Mutations at the interface between a nanobody and a GNAT acetyltransferase domain

The starting design is a 126-residue nanobody (VHH) modelled against a largely helical face of an acetyltransferase (GNAT) domain-containing protein from Pseudomonadota. All structures and binding effects described here come from computed models of the interface, and none is measured. Residues are numbered sequentially along each chain, not by an antibody scheme.

Target sequence: MPDLHIVSMADAPRVAEAVAALLQELDPTGHRTATTLFPVVTETLSLQSVTGILATDEKGTAGLVMLNDCAAIYAGGRFGEITELWIRPDLRSQGLASRMLHKVREIGATRGWHRIEVGAPNRATWARTLAFYQREGFAEVGPRLRCLL

Starting nanobody sequence: QVQLVESGGGPVEAGGSLRLSCAASGRTSSIFVMAWFRQAPGKEREFLSVLDLSSDETSIADSVKGRFTMSRDPAKITVYLQMNGLKPEDTAVYYCAALSLLRSRYSGLRRVYEDWGQGTQVTVSS

This is the structural model for those sequences.
């Protein structure tokens, strides 16, 4: 069973590797690597509103969940947002993602979150992940829109 | 803003050891992370180790865990990479990086800025 721990700054390389793997799966034409992501990972981890959970085993990084501690009036105040969820391919469909979400719920209970939200890049590459979240009790609430600045 | 000077590279026989050093100068008070990377010919640059200067916590890439150790001089912004049990596949240019957390004059937001050394060649012969 992979061990779960809260990300520290020293974990930045493992976070960068996991996010690079996730982004490659979501957009295979992209060329972001752990090295190119390293500065933005360290910047993001320096923010008080950001929390990460790493799963590790004997082979290294087994999974990652990144979270924002957010606030919105429509959400009843404080809530959590999952910004990245990645499981190493050889460990998928073995309950690790569910274990990591349980840890997220524990964090949210301690912090007084009224709900947890997550978004997806598009439905074509999201289908298996959406089914997982729906089994975990998430409900679709509408599309997410982006405007680049 | 920050200048990094690596030293300690060179040729070494397989099984041997080297100690790389990286001395930071310039605007060092904002540095919060120092790291070692390497790049072998024809390969992408890969992470080796990181030091969080605020906590002194370090991490080492799994590929070199048990052989490489990162440390710092407590009196100054100088970090070291002790490399033991060197193998021909460790042949690469080794780079030091420093990450600084600074307030951007344009946006007022805190941003991470990276500085890299020129690299030092390590060549491990069999």
């Amino acid at each position: 069973m992979p061990d779960l721990h809260i990300v520290s700054m020293a974990d930045a390389p493992r976070v960068a590797e996991a996010v690079a793997a996730l982004l490659q799966e979501l957009d295979p034409t992209g060329h972001r690597t752990a090295t190119t992501l390293f500065p933005v990972v360290t910047e993001t981890l320096s923010l008080q509103s950001v929390t990460g959970i790493l799963a590790t085993d004997e082979k290294g990084t087994a999974g990652l969940v990144m979270l924002n501690d957010c606030a919105a009036i429509y959400a009843g105040g404080r809530f959590g947002e999952i910004t990245e969820l990645w499981i190493r391919p050889d460990l998928r469909s073995q309950g690790l993602a569910s274990r990591m979400l349980h840890k997220v719920r524990e964090i949210g209970a301690t912090r007084g979150w009224h709900r947890i939200e997550v978004g997806a890049p598009n439905r074509a590459t999201w289908a298996r992940t959406l089914a997982f979240y729906q089994r975990e009790g998430f409900a679709e609430v509408g599309p997410r829109l982006r405007c680049l600045l | 803003q920050v200048q990094l000077v690596e030293s300690g590279g060179g040729p070494v026989e397989a099984g041997g050891s080297l100690r790389l050093s990286c001395a930071a100068s310039g605007r060092t008070s904002s540095i919060f992370v120092m790291a070692w990377f390497r790049q072998a010919p024809g390969k992408e640059r890969e992470f080796l180790s990181v030091l969080d200067l605020s906590s002194d916590e370090t991490s080492i890439a799994d590929s070199v865990k048990g052989r490489f150790t990162m440390s710092r001089d407590p009196a100054k912004i100088t970090v070291y990479l002790q490399m033991n049990g060197l193998k021909p596949e460790d042949t690469a240019v080794y780079y030091c990086a420093a990450l600084s957390l600074l307030r951007s004059r344009y946006s007022g937001l805190r941003r991470v800025y990276e500085d890299w050394g020129q690299g030092t060649q390590v060549t491990v012969s069999s």

The binder covers two neighbouring patches. Its CDR2 and nearby framework lie against target S8, M9, A10 and P13, with binder D62 forming a salt bridge to target R14. CDR1, CDR3 and further framework residues meet the helix bearing target T35, F38, P39, T42 and E43. Each mutant is made from the running best and compared with it.

F32Y/L101D leaves the nanobody a much weaker binder in the prediction. In CDR1, F32 rests against target M9 and T42, while L101 in CDR3 only grazes target S46. The mutant has no reliable docked position, so its contacts are unknown. An aspartate near target E43 could be repelled, but the two mutations cannot be separated.

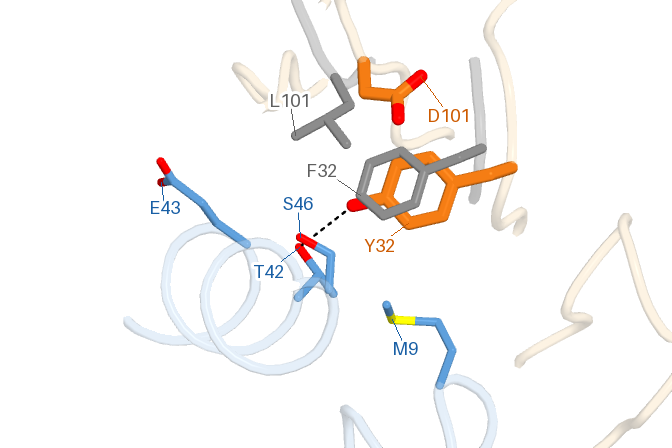
F32Y/L101D near target M9, T42, E43 and S46, with old side chains in gray, new ones in orange and target residues in blue. Here and below, any dashes link polar atoms that lie close in one sampled model; the discussion ignores those that don't recur across predictions.

A35R against the running best gives a large predicted advantage to the running best. The small CDR1 alanine sits against target F38, and with arginine the binder cannot be placed with confidence. A long, charged side chain probably finds no room beside this ring.

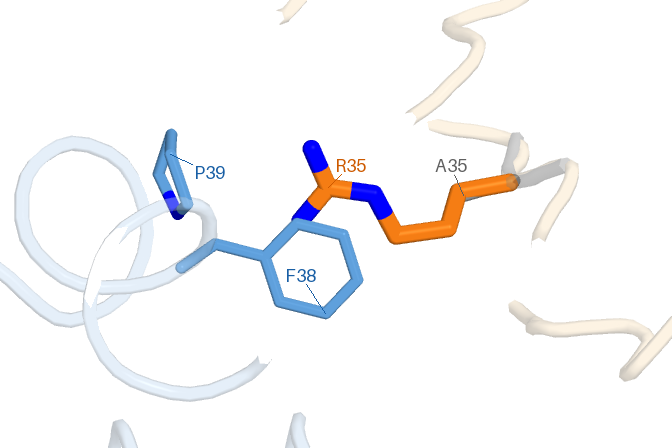
A35R, laid onto the earlier design's pose, with target F38 and P39.

For D52M/T58I, binding is predicted to be far worse. In CDR2, D52 lies against target M9 and T58 just brushes target A10. The model finds no dependable arrangement for the mutant. Either loss of a polar side chain might disturb the loop, but neither is tested alone.

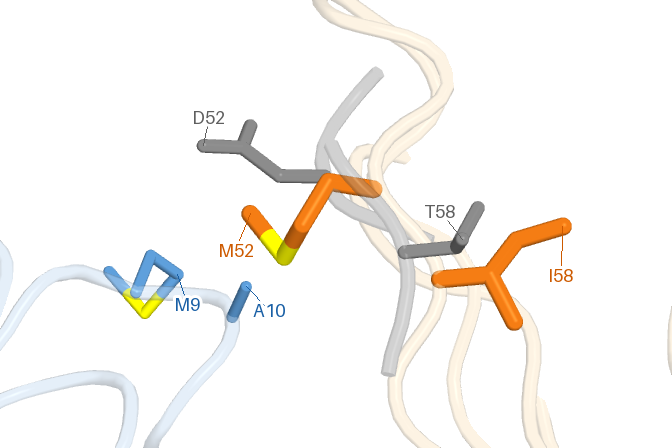
D52M/T58I with target M9 and A10.

With F32R, predicted affinity increases relative to the running best. The arginine keeps the contact with target M9 but gives up T42, while binder L99 now reaches target P39 and binder L101 settles against target S46. The flexible side chain may let CDR3 sit closer, although no new salt bridge appears. F32R is carried forward.

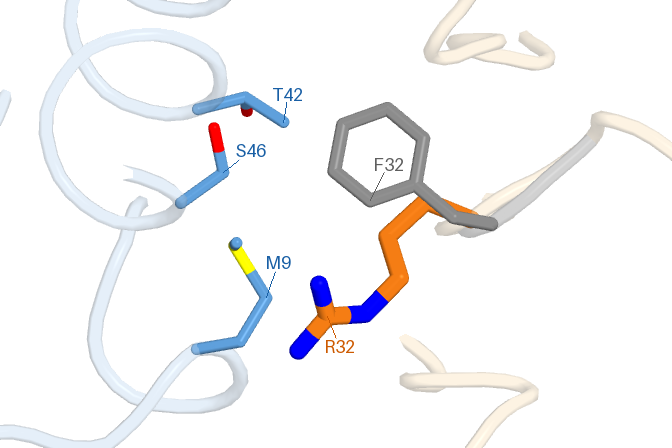
F32R with target M9, T42 and S46.

The computed outcome of E57Y is a large loss of binding. The CDR2 glutamate hydrogen-bonds to target S8 and lies against A10, whereas tyrosine hardly reaches either. Binder L99 also loses target P39. The carboxylate appears to provide an anchor that the ring cannot replace.

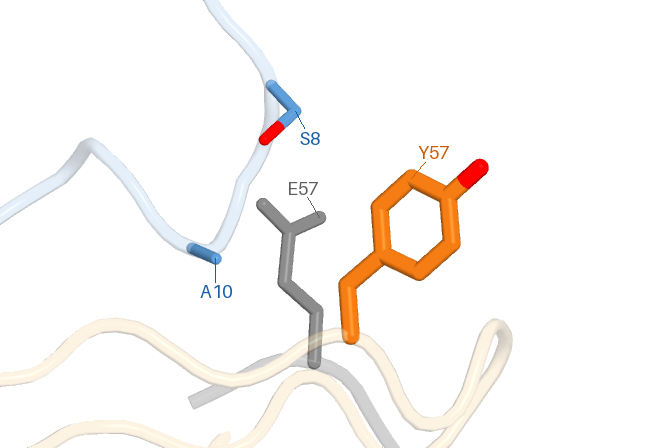
E57Y with target S8 and A10.

D52P/E57P is expected to make the nanobody a far weaker binder. It replaces the CDR2 side chains that meet target M9, S8 and A10, and no trustworthy complex results. Proline cannot reproduce the glutamate's hydrogen bond and restricts the backbone, so either effect could contribute.

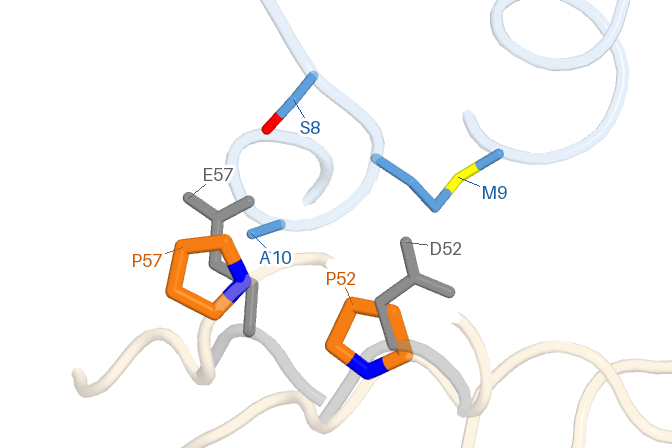
D52P/E57P with target S8, M9 and A10.

Comparing L99V with the running best, the predicted advantage goes to the mutant. At this CDR3 position, valine touches the same target residues as leucine: F38, P39 and T42. Around it, binder R32 and V33 gain contact with target T42, and binder L101 shifts from target S46 to E43. The shorter side chain plausibly lets the neighbouring loops close onto the helix. L99V is retained.

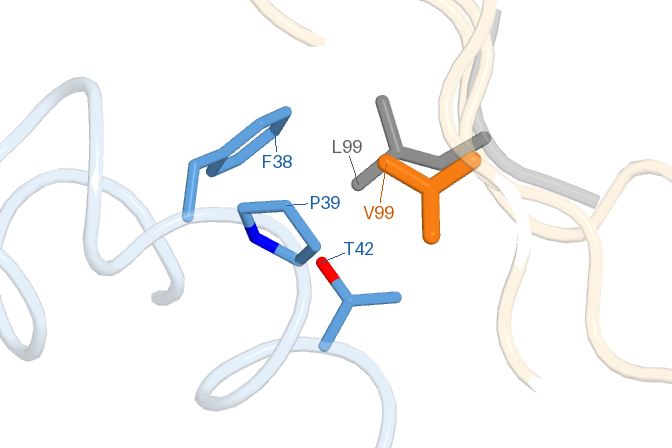
L99V with target F38, P39 and T42.

S59N/E114I is predicted to bind better. In CDR2, asparagine preserves the serine's contact with target A10, including the backbone hydrogen bond, and adds a hydrogen bond to target D11. In CDR3, isoleucine replaces glutamate against target P39, offering a nonpolar partner to the proline ring. This mutant alone cannot apportion the gain, and both mutations are kept.

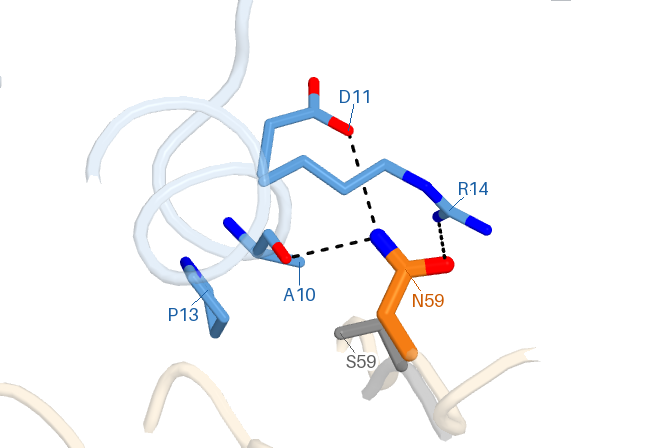
S59N with target A10, D11, P13 and R14.

With V112I, modelled affinity falls below that of the running best. The CDR3 valine lies against target P39 and E43, and isoleucine keeps both while also reaching V40. The contacts do not explain the loss, though the extra bulk may strain a close fit.

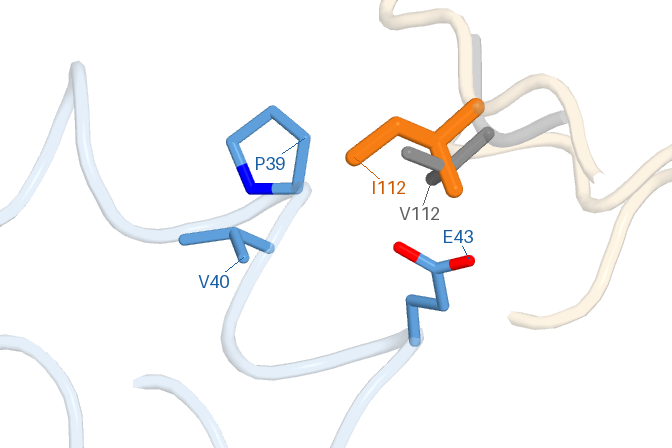
V112I with target P39, V40 and E43.

The predicted result of V33P is a loss of binding. Valine in CDR1 spans the two patches, touching target M9, F38 and T42. Proline no longer reaches M9, and binder R32 loses target T42, suggesting that the constrained backbone shifts the loop.

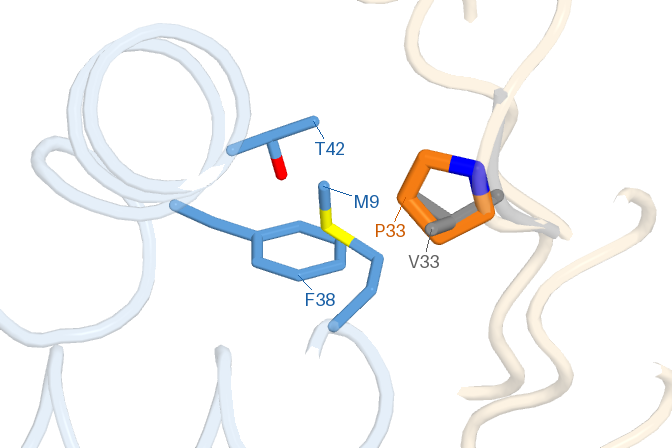
V33P with target M9, F38 and T42.

The reversion N59S leaves the nanobody an about equally good binder in the model. Serine gives up the hydrogen bond to target D11 but maintains both the packing and the backbone hydrogen bond at A10. The D11 bond therefore seems to add little, which points to E114I as the main source of the earlier gain. The running best keeps N59.

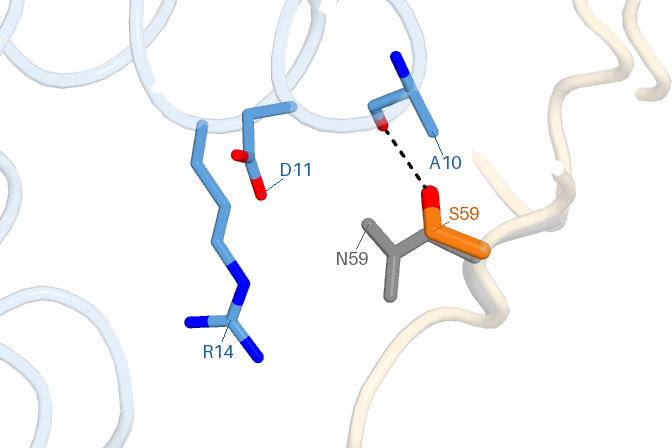
N59S with target A10, D11 and R14.

Between A35I and the running best, the prediction favors the running best. Isoleucine still touches target F38, but binder V99 loses target P39. Together with A35R, this suggests that a larger side chain here holds the binder off the helix, even when it is hydrophobic.

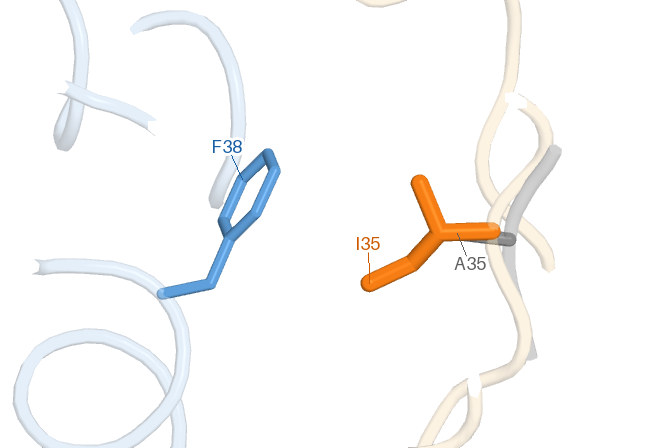
A35I with target F38.

For L101Y, much worse binding is expected. Leucine rests against target E43, while tyrosine also meets S46 and hydrogen-bonds to the backbone of T42 and E43. However, binder R32 and V99 both lose target T42. The ring appears to make its own contacts at the expense of the surrounding packing.

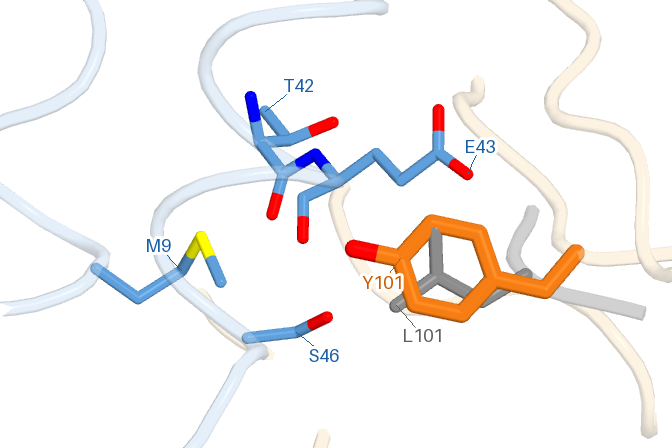
L101Y with target M9, T42, E43 and S46.

With V112Y, computed affinity drops far below that of the running best. Tyrosine retains target P39 and E43 and adds T42. As with isoleucine, wider contact brings no benefit, and the larger penalty is consistent with limited space.

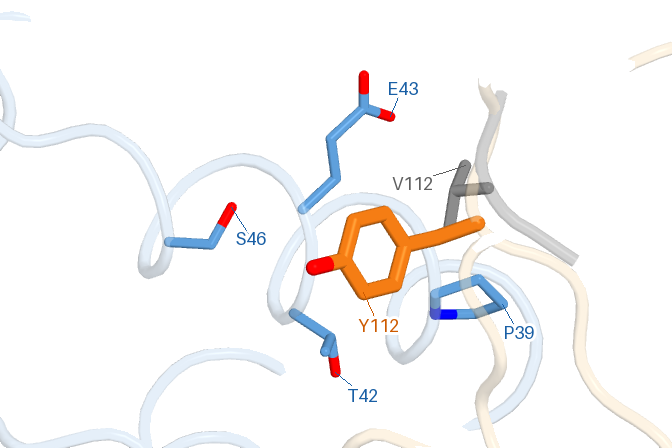
V112Y with target P39, T42, E43 and S46.

The modelled outcome of L101D/V112T is a large loss of binding. Threonine keeps the valine's contacts with target P39 and E43, but aspartate loses E43 and only skims S46. Binder R32 also loses target T42. Repulsion from E43 would fit both mutants containing L101D, although a polar group against P39 may carry its own cost.

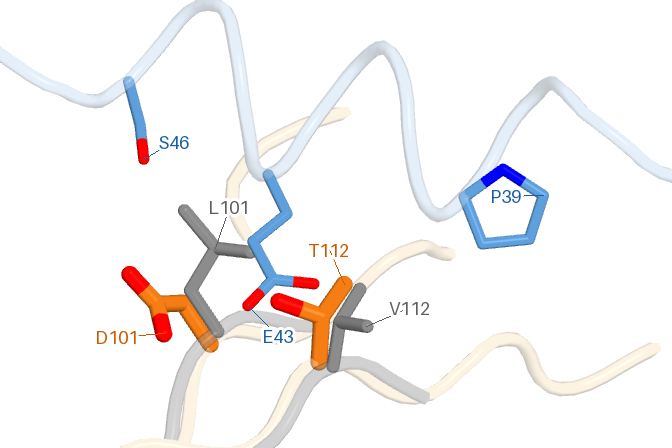
L101D/V112T with target P39, E43 and S46.

The best design overall is F32R/S59N/L99V/E114I. It is predicted to bind far better than the starting design, and its interface is modelled with confidence.

Final nanobody sequence: QVQLVESGGGPVEAGGSLRLSCAASGRTSSIRVMAWFRQAPGKEREFLSVLDLSSDETNIADSVKGRFTMSRDPAKITVYLQMNGLKPEDTAVYYCAAVSLLRSRYSGLRRVYIDWGQGTQVTVSS

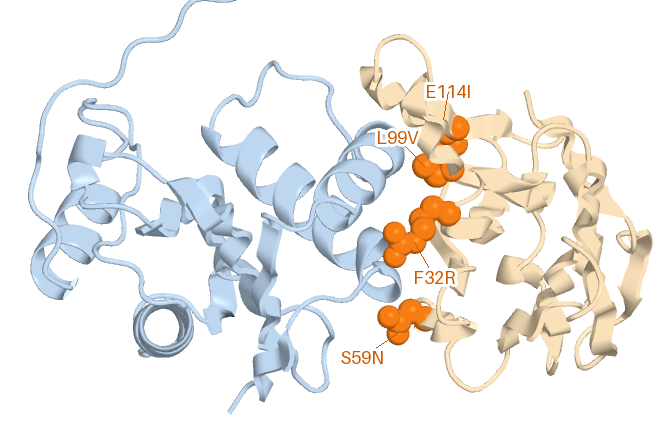
The whole final complex, with the target in pale blue, the binder in pale orange and side chains that differ from the start as orange spheres.

The predictions favor compact, nonpolar side chains against the target's F38, P39 and T42: valine at binder positions 33, 99 and 112, alanine at 35 and, by inference, isoleucine at 114. At the edge of this patch, they favor binder R32 over phenylalanine and binder L101 over tyrosine. On the other patch, they favor a polar CDR2, with E57 hydrogen-bonding to target S8 and either serine or asparagine at 59 bonding to the backbone of target A10. Binder D52 is replaced only in double mutants, so its own contribution is uncertain.

The changes to avoid, on these predictions, are added bulk at binder positions 35, 101 and 112, tyrosine at 57, proline at 33 and probably in CDR2, and possibly negative charge near target E43. A close fit along the target helix appears to matter more than extra contacts made by any one side chain.